# A nanobody against a DUF982 helical face

A tyrosine stands out among the small alanines on one helical face of a DUF982 domain-containing protein from the Sinorhizobium/Ensifer group. That face, with the charged residues around it, is the site for our nanobody. All structures and binding effects here are computed predictions, not laboratory measurements.

Target: MYEIPWSKPVNINMLDGRCRTVVGPLDAMHCLQSEWPVRDGAYYGCAIRACNAALKRRKRPEDARAAFIAALREAFLTVVPMQEEGHGPRPLE

Starting nanobody: QVQLQESGGGLVQAGGSLRLSCAASGSIPRNAVMGWYRQAPGKQREFVAISFLDDTDYAGSVKGRFTISRDNAKNTVYLQMNSLEPEDTAVYYCNVIDEEAQYWGQGTQVTVSA

Co-folded model of the target and the binder:
Amino acid sequence: MYEIPWSKPVNINMLDGRCRTVVGPLDAMHCLQSEWPVRDGAYYGCAIRACNAALKRRKRPEDARAAFIAALREAFLTVVPMQEEGHGPRPLE
Amino acid sequence: QVQLQESGGGLVQAGGSLRLSCAASGSIPRNAVMGWYRQAPGKQREFVAISFLDDTDYAGSVKGRFTISRDNAKNTVYLQMNSLEPEDTAVYYCNVIDEEAQYWGQGTQVTVSA
Repeated sequence: MYEIPWSKPVNINMLDGRCRTVVGPLDAMHCLQSEWPVRDGAYYGCAIRACNAALKRRKRPEDARAAFIAALREAFLTVVPMQEEGHGPRPLE
Repeated sequence: QVQLQESGGGLVQAGGSLRLSCAASGSIPRNAVMGWYRQAPGKQREFVAISFLDDTDYAGSVKGRFTISRDNAKNTVYLQMNSLEPEDTAVYYCNVIDEEAQYWGQGTQVTVSA
């Protein structure tokens, strides 16, 4: 199973203080399954399903990104802006 | 800024049905995650249902009785509630999460009488 990189990664401040850059649905699956603070949320489950569907080419990778961000907000993880020319995070598409 | 307005609550007898609506004041991205939560007096807010594209999920206590749906053209999400019981009495809140923020409605009261 191969990564399908998002056009913009998602940067996260994890609860243990690490900055985690998530580059696509495969990386997001690893993050959700191995590094997530709470695994009983509905948006967590939605993100798992969306990322898996994207890896199977049944959903767009950018739609899985949206579900992943929703799971971040459910878990109260902070999305950190990328160090780019832009001024903060931007929506995909 | 998106504002959410719930409607369709009210008083219903046990075994009855209600349909809740949540209308957004602005355009909701197609891939926003939308859902319903509820809070009974003295209890914590609990998950009821979510909708994301063609994916849905439900709390175990309402599965088979409640159905979430959405109308993207109207920026509206619905909750069809069948076989209502007194334990479903609560304020029901609409929730939308997109890349920018999480939004909540003000809630609509549902009261199920025995």

Numbering runs sequentially along each chain, without an antibody numbering scheme. The tyrosine is the target's Y43. Each step makes replacements in the nanobody and is compared with the best design so far, which changes only when a variant beats it.

## CDR2 and the target's R49 helix

If you tried N31→D/I50→Y in the binder, what outcome would you anticipate?

Prediction: essentially no change, so the starting design stays. In CDR2, Y50 keeps isoleucine's packing on target A42 and Y43, reaches C46 and hydrogen-bonds to R49. In CDR1, D31 trades a hydrogen bond to target D63 for a like-charge encounter. A gain and a penalty may be cancelling.

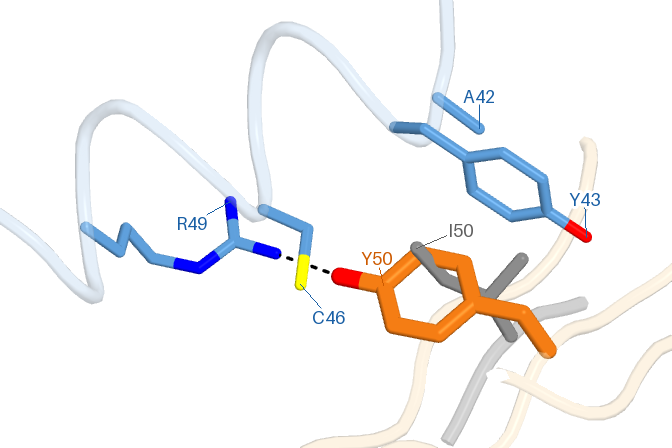
I50→Y beside target A42, Y43, C46 and R49, with the old side chain gray, the new one orange and target residues blue. In every panel, a dashed line is a polar contact in that particular model; only those that persist from model to model count as bonds in the text.

Say we engineer D57→T/N95→H into the binder. Gain, loss, or no real change?

Prediction: gain, and both replacements are carried forward. D57 in CDR2 only grazes target R49, whereas threonine, offering both a hydroxyl and a methyl, hydrogen-bonds to it and packs on A42. H95 in CDR3 preserves asparagine's hydrogen bond to target Y43. The visible change is at 57, but either replacement could contribute.

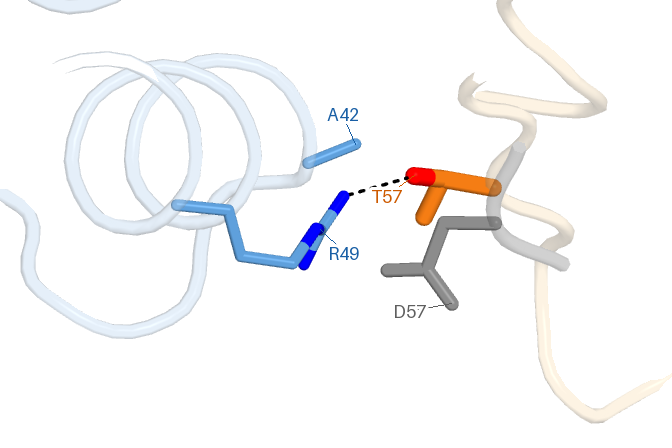
D57→T with target A42 and R49.

Would D54→G/D55→L help or hurt the interaction?

Prediction: hurt, badly. These CDR2 aspartates form salt bridges with target K59 and R49, respectively. Glycine makes no lasting contact, while leucine lies against target R49, A50 and K59. The added packing and new backbone hydrogen bonds nearby apparently cannot repay the lost charge pairing.

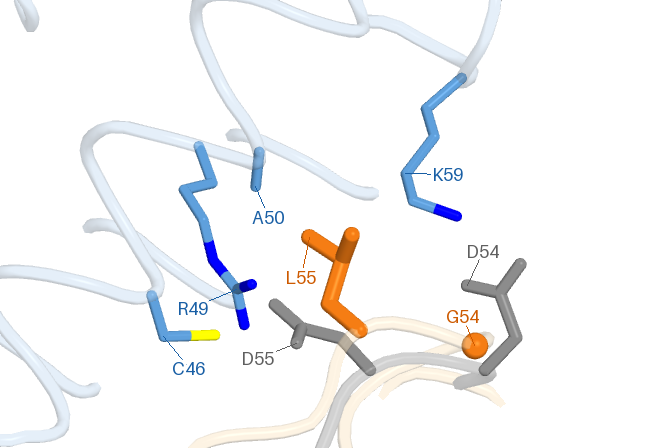
D55→L and D54→G near target C46, R49, A50 and K59.

Is I50→S/F52→I harmful or helpful to the complex?

Prediction: very harmful. F52 in CDR2 bridges the target's helices, covering C46, A50, D63 and A67; isoleucine reaches only A66 and A67. Serine at 50 keeps target Y43 but loses A42, and the binder's D54 loses its salt bridge. Shrinking both side chains probably leaves this largely nonpolar surface poorly filled.

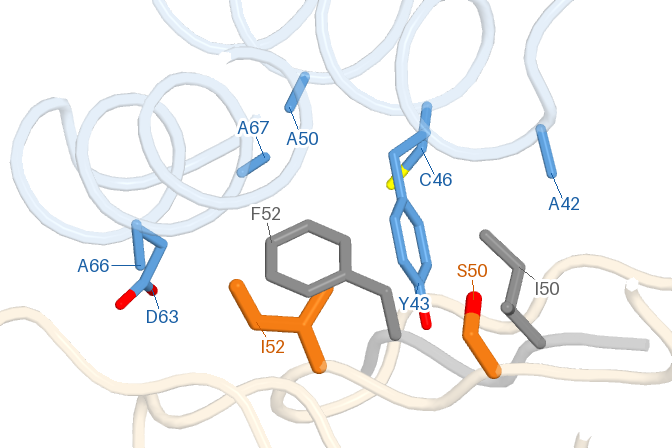
F52→I and I50→S against target A42, Y43, C46, A50, D63, A66 and A67.

## The Y43 patch and its charged border

Is the I50→E/D98→G variant worth pursuing?

Prediction: no, it binds far worse, and the model cannot place it reliably. I50 rests on target A42 and Y43, where a carboxylate would likely be costly to bury. D98 only brushes target I69 and R73, though glycine could loosen CDR3.

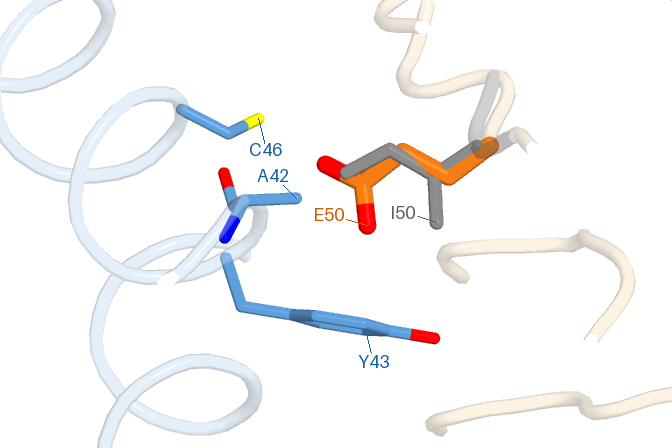
I50→E, laid onto the earlier design's pose, with target A42, Y43 and C46.

What would you expect from D55→T/Q102→N?

Prediction: a steep decline. Neutral threonine gives up the salt bridge to target R49 and scarcely reaches R49 or K59. In CDR3, N102 sits more closely on target R73 than glutamine does. The lost charge pair is the likelier cause, though it is not tested alone.

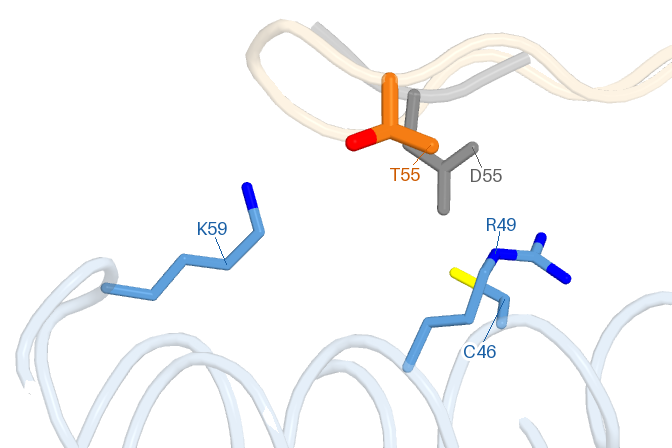
D55→T near target C46, R49 and K59.

Suppose we introduce R30→L/F52→Y/D55→E. Gain, loss, or no real change?

Prediction: a large loss, with no trustworthy pose. Leucine cannot keep R30's salt bridge from CDR1 to target D63. Tyrosine adds a hydroxyl to the ring nestled between the helices, and glutamate lengthens the acid facing target R49. Even conservative replacements may disturb a close fit, but these cannot be judged separately.

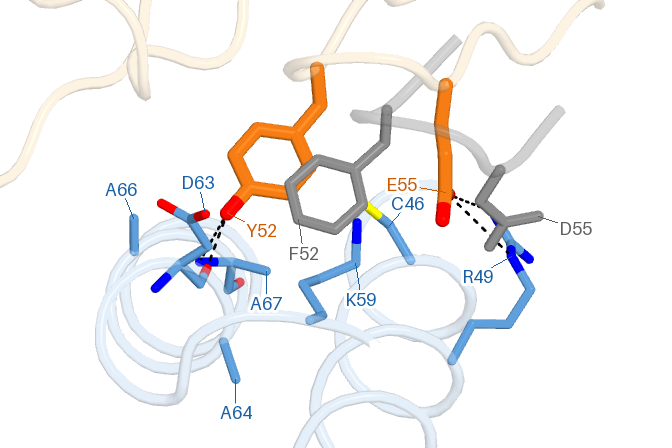
F52→Y and D55→E with target C46, R49, K59, D63, A64, A66 and A67.

Does V33→L/T57→L/E99→R help or hurt?

Prediction: it hurts greatly, and no convincing complex emerges. V33 in CDR1 packs on target Y43 and A70, where leucine might be crowded. L57 cannot offer threonine's hydrogen bond to target R49, and R99 puts a positive charge where CDR3's glutamate pairs with target R65. Any of these could be responsible.

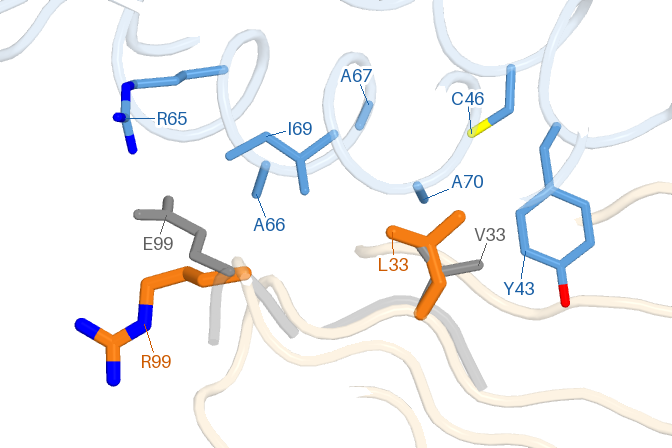
E99→R and V33→L, laid onto the earlier design's pose, with target Y43, C46, R65, A66, A67, I69 and A70.

## The rim, from R60 to R73

Is R30→S/Q102→E harmful or helpful?

Prediction: neither; it is roughly neutral and is not kept. R30 pairs with target D63 but also sits near the like-charged R60, so serine, which makes no stable contact, may shed an attraction and a repulsion together. E102, like glutamine, only skims target R73.

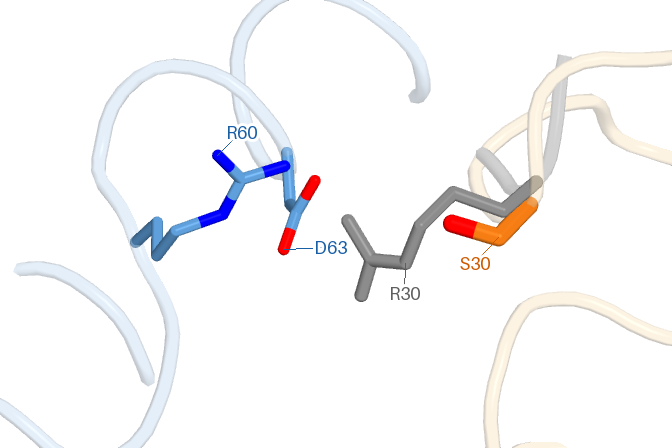
R30→S beside target R60 and D63.

Is R30→S/E99→D/Q102→E worth pursuing?

Prediction: no, it binds worse. Only E99→D separates this from the previous variant, which points to the shorter acid. D99 still pairs with target R65 and packs on I69, but loses A66 and a backbone hydrogen bond to R73. Holding that salt bridge with less reach may pull the loop out of position. S30 again makes no lasting contact, while E102 now rests on target R73.

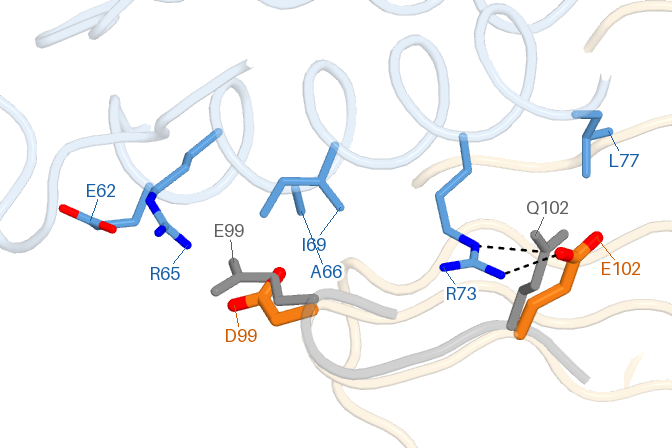
E99→D and Q102→E with target E62, R65, A66, I69, R73 and L77.

If you tried I97→L/Q102→E, what would you anticipate?

Prediction: an improvement, and this becomes the best design so far. L97 in CDR3 covers the same target residues as isoleucine: Y43, A70 and R73. E102 has no persistent contact, and the binder's V33 loses target A70. The contacts do not explain the gain. Leucine's different branching may fit better, but it is not isolated here.

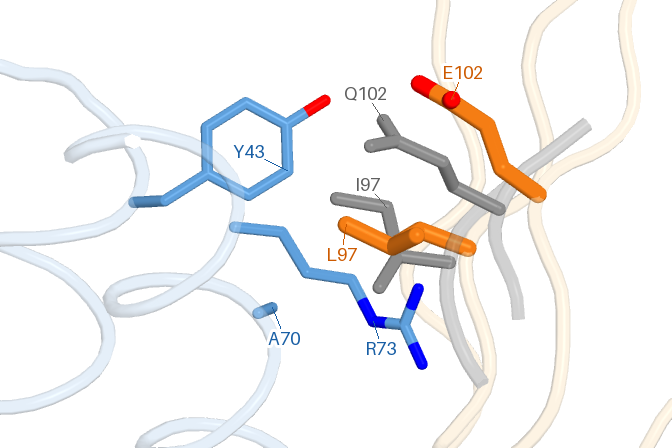
I97→L and Q102→E with target Y43, A70 and R73.

## The nonpolar surface across the helices

Say we engineer in F52→E/H95→Y/D98→L. Gain, loss, or no real change?

Prediction: a heavy loss, with no dependable pose. Glutamate puts a negative charge where phenylalanine packs against target D63 and its nonpolar neighbours, a likely mismatch. Tyrosine also adds bulk where H95 hydrogen-bonds to target Y43, while the replaced D98 hardly meets R73.

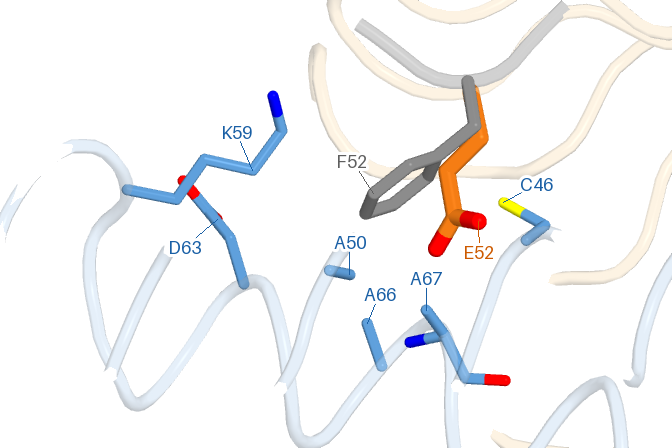
F52→E, laid onto the earlier design's pose, with target C46, A50, K59, D63, A66 and A67.

Would F52→W/E99→D help or hurt?

Prediction: hurt. Tryptophan keeps phenylalanine's contacts, reaches target K59 and hydrogen-bonds to the backbone of D63. D99 again loses target A66, although this time it keeps the backbone bond to R73. Since E99→D has already looked unfavorable, tryptophan may not be at fault, but its extra contacts do not rescue the pair.

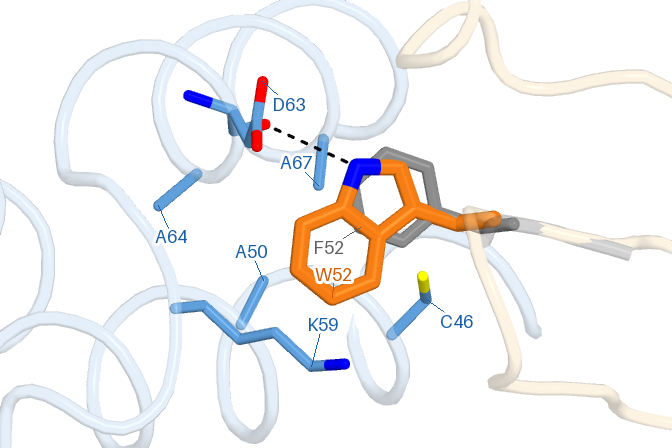
F52→W among target C46, A50, K59, D63, A64 and A67.

Is T57→D/L97→I harmful or helpful?

Prediction: harmful. Both positions return to their starting residues. D57 forms a salt bridge with target R49 but gives up packing on A42. I97 touches the same residues as leucine, while the binder's framework Y37 loses a hydrogen bond to target Y43. The result supports T57 and L97 as a pair without dividing the credit.

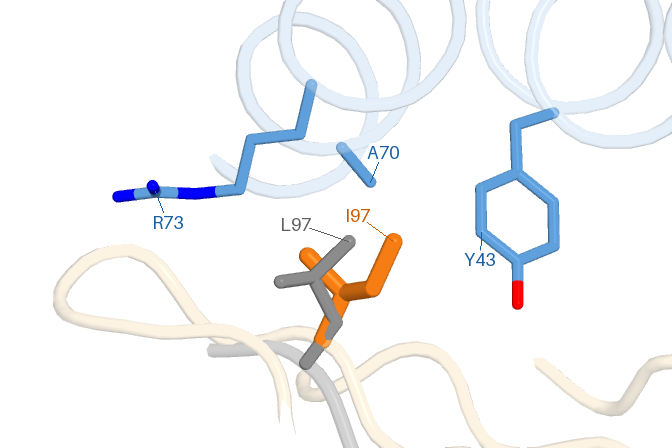
L97→I against target Y43, A70 and R73.

Is I50→Y/D98→T/E100→D worth pursuing?

Prediction: no, it binds worse. Y50 again adds target C46 and a hydrogen bond to R49, but now T57 loses target A42 and H95 loses its bond to Y43. The larger ring may displace its neighbours, offsetting its own contacts. CDR3 positions 98 and 100 stay at the fringe of target R73 before and after.

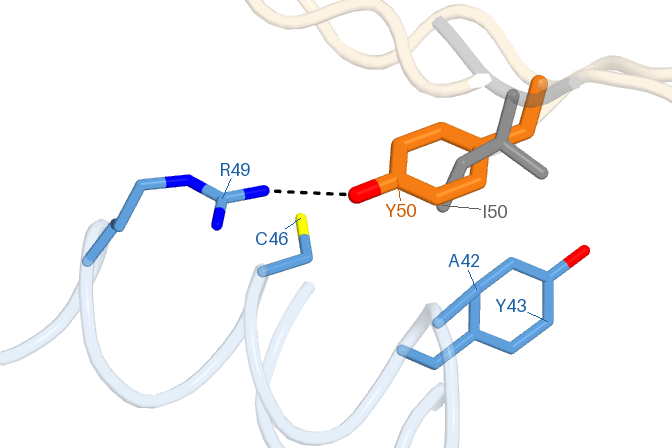
I50→Y with target A42, Y43, C46 and R49.

What outcome would you expect from D55→S/L97→K?

Prediction: a sharp decline, leaving the pose uncertain. Serine removes the charge that pairs with target R49. Lysine brings a positive charge to leucine's place on target Y43 and A70, right beside R73. Both are plausible liabilities.

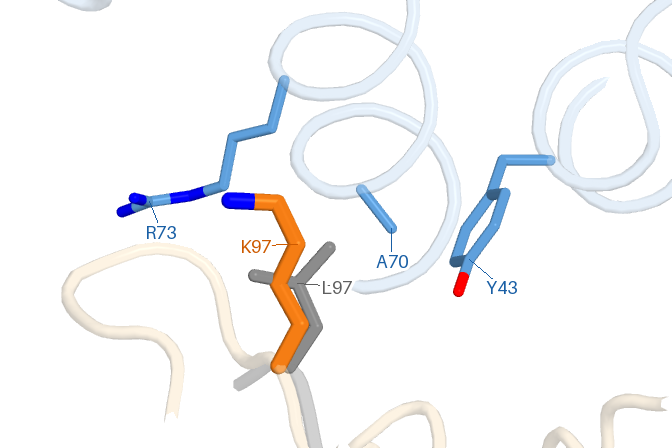
L97→K, laid onto the earlier design's pose, with target Y43, A70 and R73.

## CDR3 and the surface around I69

Suppose we make E99→G/E100→Y/A101→S. Gain, loss, or no real change?

Prediction: gain, and all of them join the best design so far. Glycine surrenders E99's contacts, including the salt bridge to target R65, and only brushes I69. Where E100 grazes target R73, Y100 packs on I69 and on V79 in a strand. S101 loses alanine's faint touch on target R73, while the binder's E102 now packs and forms a salt bridge there. Glycine may let the loop settle so the ring can reach this nonpolar patch, though the replacements are only tested together.

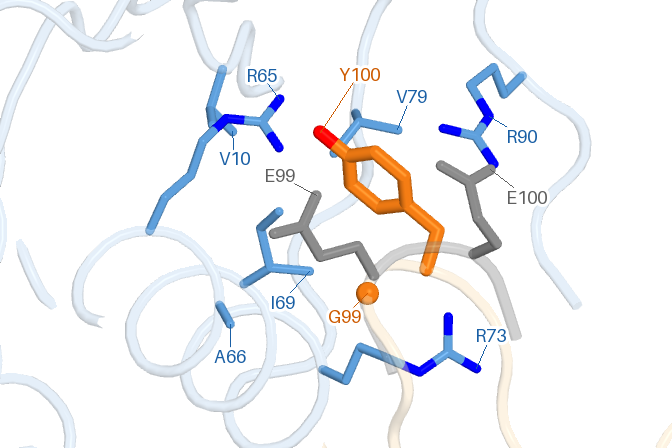
E100→Y and E99→G with target V10, R65, A66, I69, R73, V79 and R90.

Does N31→I/Y100→V help or hurt?

Prediction: it hurts severely, and the model finds no reliable pose. Isoleucine cannot make N31's hydrogen bond to target D63. Valine is nonpolar but probably too short to span target I69 and V79 as tyrosine does. Either loss could matter.

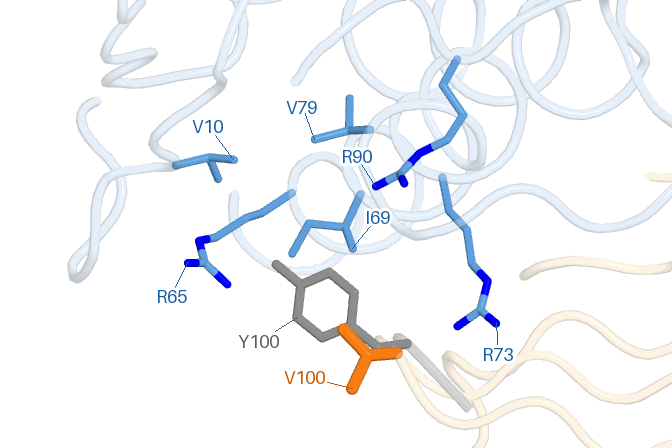
Y100→V near target V10, R65, I69, R73, V79 and R90.

Is D55→E/L97→M harmful or helpful?

Prediction: harmful. E55 keeps the salt bridge to target R49, though with a longer, more flexible arm. M97 retains target A70 and R73 but loses Y43. New contacts from H95 to target Y43 and from Y100 to target R65 do not compensate, suggesting that shape matters even when charge and hydrophobicity are preserved.

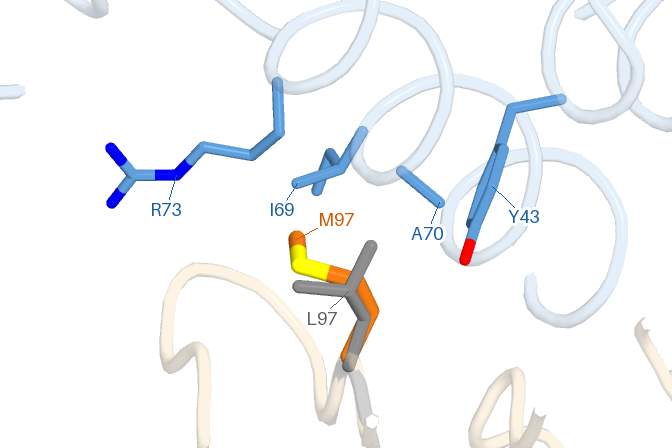
L97→M with target Y43, I69, A70 and R73.

## The complete interface

The best design overall carries D57→T/N95→H/I97→L/E99→G/E100→Y/A101→S/Q102→E. It is predicted to bind far better than the starting nanobody, with a confidently modelled interface.

Final nanobody: QVQLQESGGGLVQAGGSLRLSCAASGSIPRNAVMGWYRQAPGKQREFVAISFLDDTTYAGSVKGRFTISRDNAKNTVYLQMNSLEPEDTAVYYCHVLDGYSEYWGQGTQVTVSA

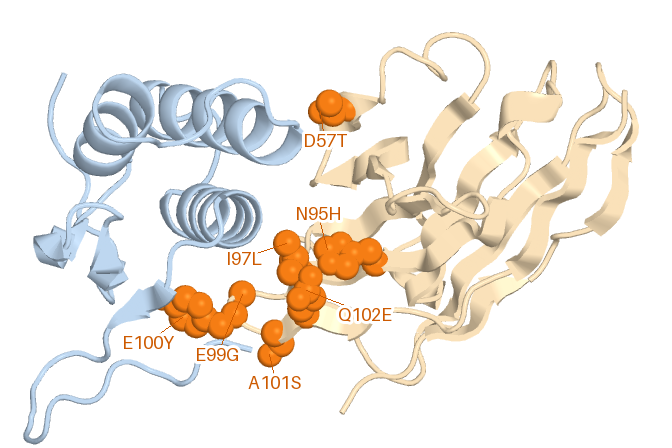
The whole final complex, with the target pale blue, the binder pale orange and side chains that differ from the start as orange spheres.

What does this target want? The predictions favor a close-fitting nonpolar core. Binder V33, Y37, I50 and L97 surround target Y43, with Y37 and H95 supplying hydrogen bonds, while F47 covers target A42 and F52 bridges the helices. A large aromatic at binder position 100, accompanied by G99, extends that core to target I69 and V79.

Around the edge, they favor short acids at binder positions 54 and 55 for target K59 and R49, threonine at 57 for A42 and R49, asparagine at 31 for D63, and glutamate at 102 for R73. The salt bridges from binder R30 and E99 appear dispensable in the right company.

The predictions argue against charges at binder positions 50, 52 and 97, smaller side chains in the core, removing the charge at 55 and placing aspartate at 99. Most of that evidence comes from combined replacements, so it is firmer for the pattern than for any single position. Extra contacts alone do not ensure better predicted binding on this face.